Nanobody variants against a DUF5640 domain-containing protein

The target was a DUF5640 domain-containing protein from Sphingobacteriaceae: MKKLLTTLLVVISLISCSGDDGIADLFVPNLSNQWESNRDTFFFFTADERDVNESTLTGNEQNNLGDIHNFTGRFKDYDIEFTFLEGPEKEVKYTGKFIKDSNPLTIKVTGTNGKKLEITQRLNN

The starting nanobody, numbered sequentially along its chain, was: DVQLVESGGGLVQAGGSLRLSCAASGFTFSREWVYWGRQAPGKGREWVSDISGDSSFKYYASSVKGRFTISRDNAKNTLYLQMNNLKPEDTALYYCVKDGYTRGEFLDVWGQGTQVTVSS

Here is the predicted structure of the unmutated complex.
Amino acid sequence: MKKLLTTLLVVISLISCSGDDGIADLFVPNLSNQWESNRDTFFFFTADERDVNESTLTGNEQNNLGDIHNFTGRFKDYDIEFTFLEGPEKEVKYTGKFIKDSNPLTIKVTGTNGKKLEITQRLNN
Amino acid sequence: DVQLVESGGGLVQAGGSLRLSCAASGFTFSREWVYWGRQAPGKGREWVSDISGDSSFKYYASSVKGRFTISRDNAKNTLYLQMNNLKPEDTALYYCVKDGYTRGEFLDVWGQGTQVTVSS
Repeated sequence: MKKLLTTLLVVISLISCSGDDGIADLFVPNLSNQWESNRDTFFFFTADERDVNESTLTGNEQNNLGDIHNFTGRFKDYDIEFTFLEGPEKEVKYTGKFIKDSNPLTIKVTGTNGKKLEITQRLNN
Repeated sequence: DVQLVESGGGLVQAGGSLRLSCAASGFTFSREWVYWGRQAPGKGREWVSDISGDSSFKYYASSVKGRFTISRDNAKNTLYLQMNNLKPEDTALYYCVKDGYTRGEFLDVWGQGTQVTVSS
């Protein structure tokens, strides 16, 4: 069902094609695997609904000392936000985007504390 | 060229209201996060509120939540900040910001700002 829905959305967007930005705005992120940040930490994301363009999510950041800091958030197409529930950035909200056409898939977000995160998905192999 | 031009600032008494505008050009406004920041004299910059391209996400600093409302009109390429129940501590230069996301860099663009002064 969810894979068929994703395929149908892509086909519908292509069929309705025009000069508008509808096709470029639709995005179903693959949140799997470990992600690596620009602050030498690892990120993990879990969407509450799979294979959809919009869902709430949970996840965590893990540092080299073994600390794990949980967050919750949501995404819609290329937009993503999450808020840390614990750790040194408790209650800091990060907002930003999946970077269109990035390979590997990259997230760039800015925190309410002004800090910037670049989070890049680890490819298998 | 990316340009952001703020307007709507002024002098207002505590408890009053102002509506700020930010005219944007040089980028696809409807796709980008934009936000309001402010800077009081002699102090660091403070994030105030941000909004996603289609307005699906809107967020506020705790100091302004319930008093300020961010909005956008994508047909007019304009960002707004409705400020109600203003307090003297809201006195600052208010500016709009576009976050820039390019290969390997954050390239933020700031407007020049509009002054808001709240008298007690």

All structures and binding outcomes here were predicted from modelled complexes, and none was measured.

The first round tried F57D in the binder's CDR2, where Phe57 lay against target residues Arg74, Phe75, Lys76, Asp79 and Glu81. Predicted affinity fell sharply, and the starting design remained the parent, the best design so far. The variant had no reliable bound structure. Aspartate probably gave up the ring's broad packing while bringing negative charge near two acidic side chains.

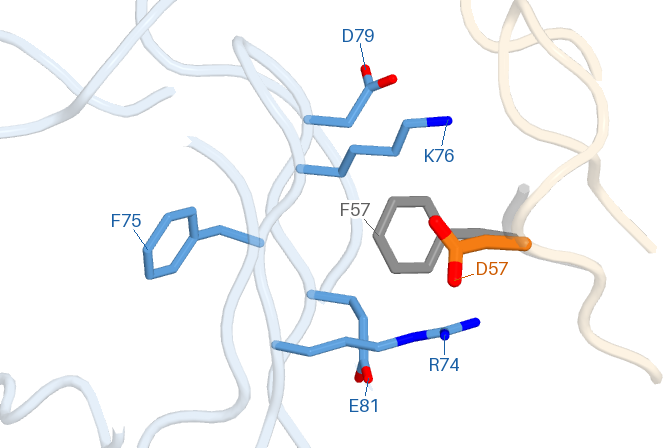
F57D beside target Arg74, Phe75, Lys76, Asp79 and Glu81, with the old side chain gray, the new one orange and target residues blue. Only one of the repeated predictions is pictured each time, with dashes for its possible hydrogen bonds; the text follows the consensus of the predictions, so the two can differ.

Round two made F57Y, adding a hydroxyl to the same ring on the same patch. The prediction was much weaker binding, so Phe57 stayed. The complex could not be modelled with confidence, but the site may lack room for a hydroxyl, or a partner to compensate for burying it.

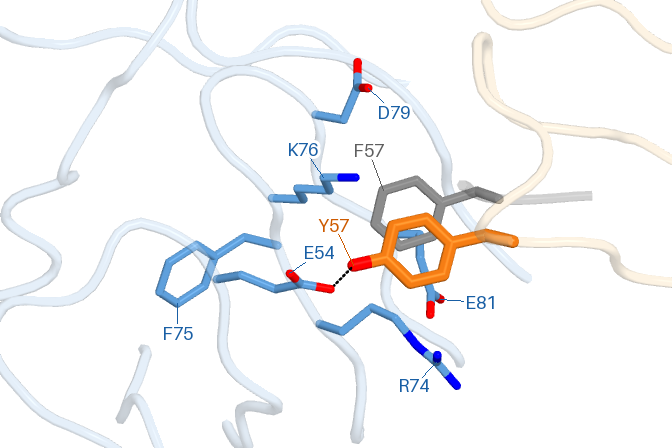
F57Y among target Glu54, Arg74, Phe75, Lys76, Asp79 and Glu81.

Round three made Y101W in CDR3, where Tyr101 touched the target's Lys97, Ile99 and Lys108. The variant was predicted to bind more tightly than the parent and replaced it. Trp101 rested against target Lys108, Val109, Lys116, Leu117 and Glu118 and hydrogen-bonded to the Leu117 backbone, while the binder's Phe106 lost contact with Lys108. In this parent, the larger ring seemed to reach more of the target's strands.

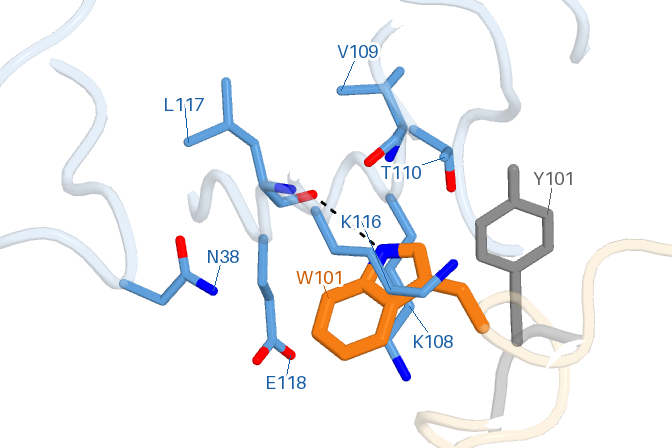
Y101W with target Lys108, Val109, Lys116, Leu117 and Glu118.

Round four tested S52Y in CDR2, where Ser52 only grazed the target's Asp79. The modelled variant greatly underperformed the parent and was dropped. No dependable binding arrangement emerged, perhaps because tyrosine crowded a space that serine fitted. A residue with little contact need not have room to grow.

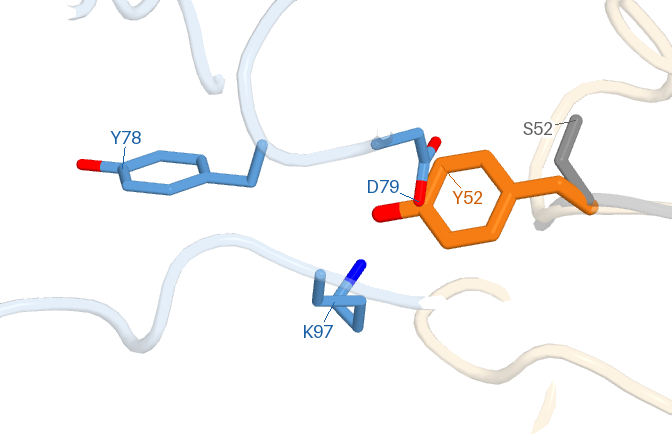
S52Y near target Tyr78, Asp79 and Lys97.

Round five made W101Q, replacing the ring that spanned target Lys108, Val109 and Lys116 through Glu118. The mutation was predicted to strongly disfavor complex formation, and Trp101 was retained. The new contacts were uncertain, but glutamine, though able to hydrogen-bond, presumably could not replace a flat aromatic surface.

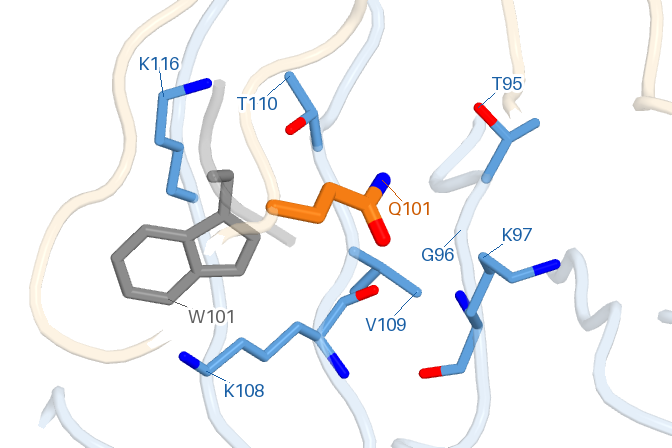
W101Q with target Lys97, Lys108, Val109, Thr110 and Lys116.

Round six tried Y59F in CDR2. Tyr59 hydrogen-bonded to the target's Glu81 and leaned against both Glu81 and Lys93. Computed affinity improved, and the mutation was carried forward. Phe59 lost the hydrogen bond, kept the packing and also touched target Thr95. The bond may have been worth little, since polar groups must give up water to pair with each other.

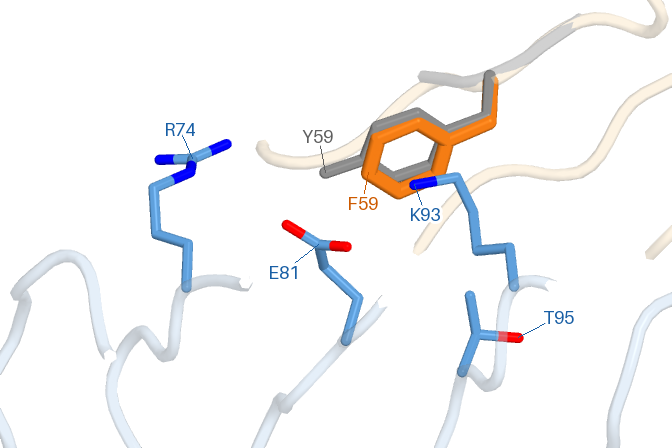
Y59F beside target Arg74, Glu81, Lys93 and Thr95.

Round seven made D108S in CDR3, where the binder's Asp108 formed a salt bridge with the target's Lys116. The expected effect was a large loss of binding, so the parent stood. The variant could not be placed reliably on the target. Short, neutral serine cannot form a salt bridge, which suggests that the charge pair mattered.

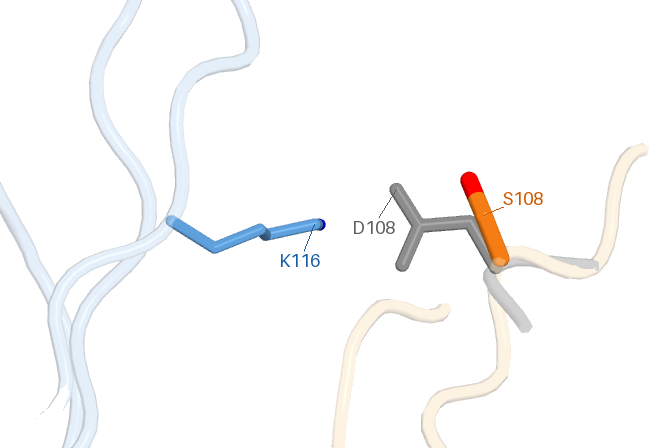
D108S next to target Lys116.

Round eight tested W33R in CDR1. Trp33 covered target Asp79, Thr95, Gly96 and Lys97, with hydrogen bonds to Asp79 and the Gly96 backbone. Compared with the parent, the variant was predicted to bind far more weakly and was set aside. Its bound structure was unresolved. Arginine could in principle pair with Asp79, but its flexible chain probably could not reproduce the fit of a rigid indole.

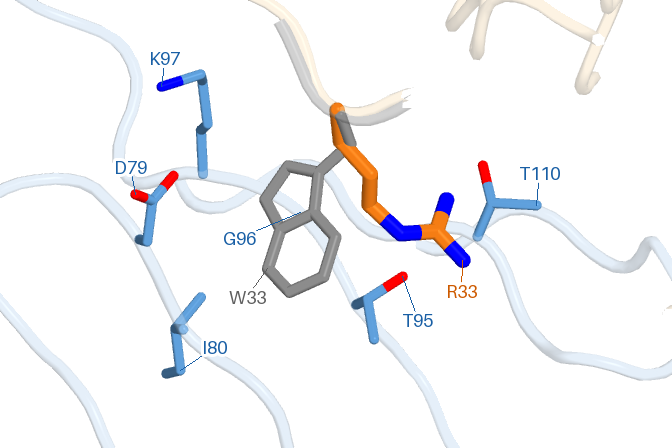
W33R among target Asp79, Thr95, Gly96 and Lys97.

Round nine tried F57R, replacing the CDR2 ring that lay across target Arg74 through Lys76, Asp79 and Glu81. In the prediction, this binder fell far short of the parent, and Phe57 stayed. No trustworthy complex was obtained. Because the patch carries both charges, any attraction to its acids may have been offset by repulsion from Arg74 and Lys76, on top of the lost packing.

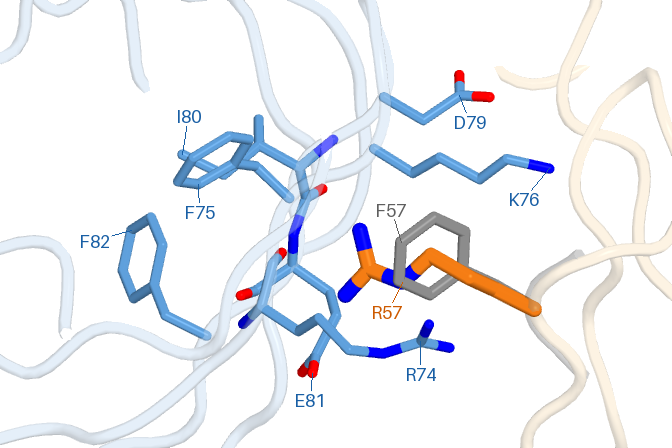
F57R with target Arg74, Phe75, Lys76, Asp79 and Glu81.

Round ten combined R31Y in CDR1 with G100I in CDR3. Arg31 formed salt bridges with target Asp20 and Asp25 and a backbone hydrogen bond to Lys97, but sat near the target's positively charged Lys100. The binder's Gly100 had no consistent target contact. Together, the mutations were predicted to favor complex formation, and both entered the parent.

Tyr31 kept the backbone bond and lay against Lys97, while Ile100 made no lasting contact. The binder's Asp99 gained packing against target Thr110, as did its Phe106 against Lys116. Meanwhile, Trp101 lost its hydrogen bonds to the target backbone at Val109 and Leu117, along with its packing on Leu117. Relief of charge repulsion or a reshaped CDR3 could explain the gain, but neither mutation was tested alone.

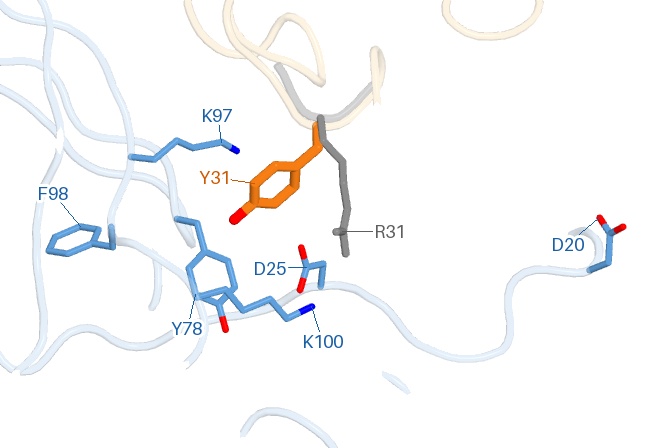
R31Y near target Asp20, Asp25, Lys97 and Lys100.

Round eleven made D99Y in CDR3. Asp99 touched and hydrogen-bonded to target Thr110 and formed a salt bridge with Lys116. Predicted affinity was reduced, and Asp99 was kept. Tyr99 still contacted both residues but made neither polar interaction, so packing alone apparently could not replace the carboxylate.

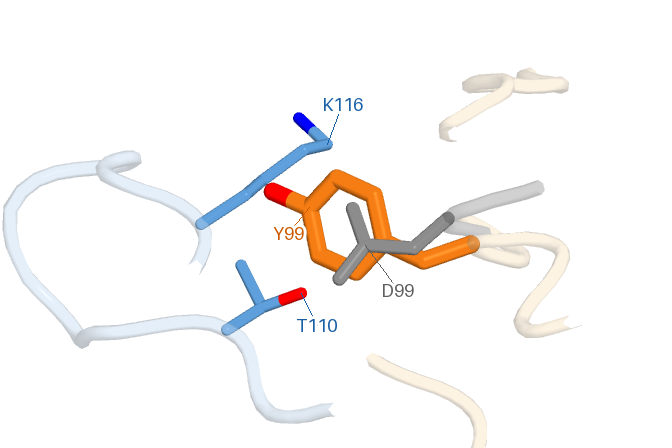
D99Y beside target Thr110 and Lys116.

Round twelve tried W101Y, restoring the starting residue where Trp101 now touched only the target's Lys108. Binding was predicted to be about unchanged, and the parent kept Trp101. Tyr101 also rested on Lys108, and the binder's Phe106 gained contacts with target Lys108 and Leu117. Tryptophan's earlier advantage may have depended on the wider contacts it had since lost.

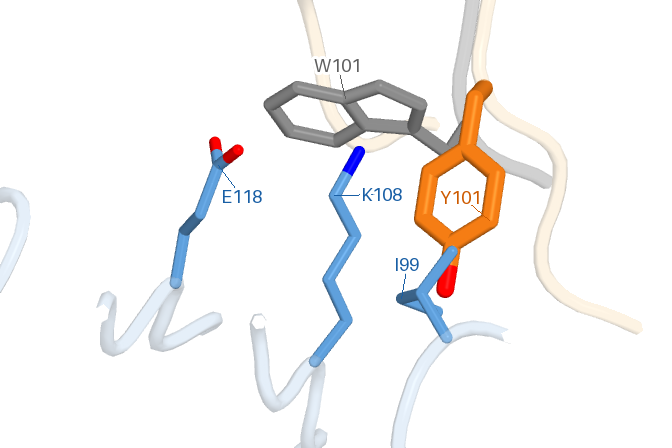
W101Y with target Ile99, Lys108 and Glu118.

Round thirteen tested S56V in CDR2, where Ser56 touched target Lys76 and made a backbone hydrogen bond to Arg74. Variant and parent were computed to bind about equally, so Ser56 stayed. Val56 kept the Lys76 contact without the hydrogen bond, suggesting that the bond contributed little.

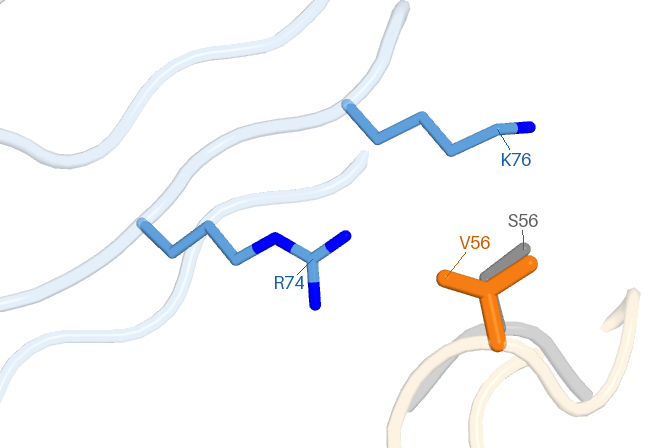
S56V next to target Arg74 and Lys76.

Round fourteen paired F57R with D99L. Phe57 covered target Arg74 through Lys76, Asp79 and Glu81, while Asp99 engaged target Thr110 and Lys116. The modelled binder performed far below the parent, and neither mutation was kept. Its contacts could not be assigned. F57R alone had already caused a large predicted loss, so the effect of leucine remained unknown.

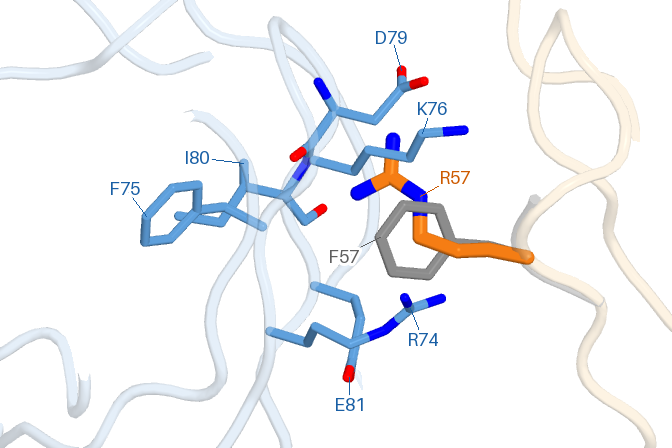
F57R among target Arg74, Phe75, Lys76, Asp79, Ile80 and Glu81.

Round fifteen combined Y31L and E32R in CDR1. Tyr31 met the target's Lys97 through packing and a backbone hydrogen bond, while Glu32 only brushed it. The pair was predicted to strongly disfavor complex formation, leaving the parent in place. No convincing bound structure emerged. Losing the ring or adding positive charge near Lys97 could have been responsible, but the two effects were not separated.

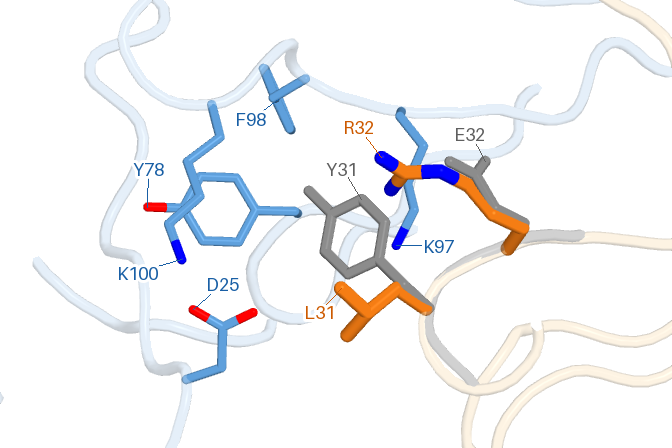
Y31L and E32R near target Asp25, Tyr78, Lys97, Phe98 and Lys100.

The best design of the series carried R31Y, Y59F, G100I and Y101W, had a confidently modelled interface and was predicted to bind far better than the start: DVQLVESGGGLVQAGGSLRLSCAASGFTFSYEWVYWGRQAPGKGREWVSDISGDSSFKFYASSVKGRFTISRDNAKNTLYLQMNNLKPEDTALYYCVKDIWTRGEFLDVWGQGTQVTVSS

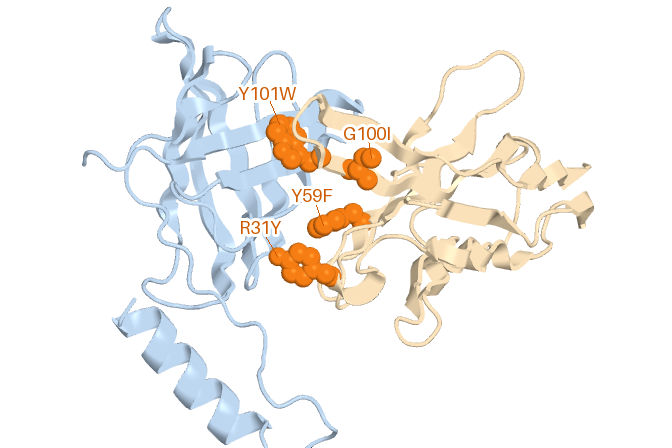
The whole final complex, with the target pale blue, the binder pale orange and side chains that differ from the start as orange spheres.

Overall, the predictions favored a binder that laid aromatic rings across this target's charged strands, whose lysines and arginines offer long carbon chains for packing. Binder position 57 needed phenylalanine over aspartate, arginine or even tyrosine, and position 33 did far better with tryptophan than arginine. Phenylalanine was preferred to tyrosine at 59, while either tryptophan or tyrosine served at 101 in the final background. Charge pairing appeared to matter at the target's Lys116, which favored aspartates at binder positions 99 and 108. The binder's Tyr31 and Ile100 were supported only as a pair, and position 56 accepted serine or valine. The predictions argued against trading the rings at 33, 57 or 101 for charged or polar chains, removing either acid facing Lys116, putting a bulky ring at 52, or combining leucine at 31 with arginine at 32.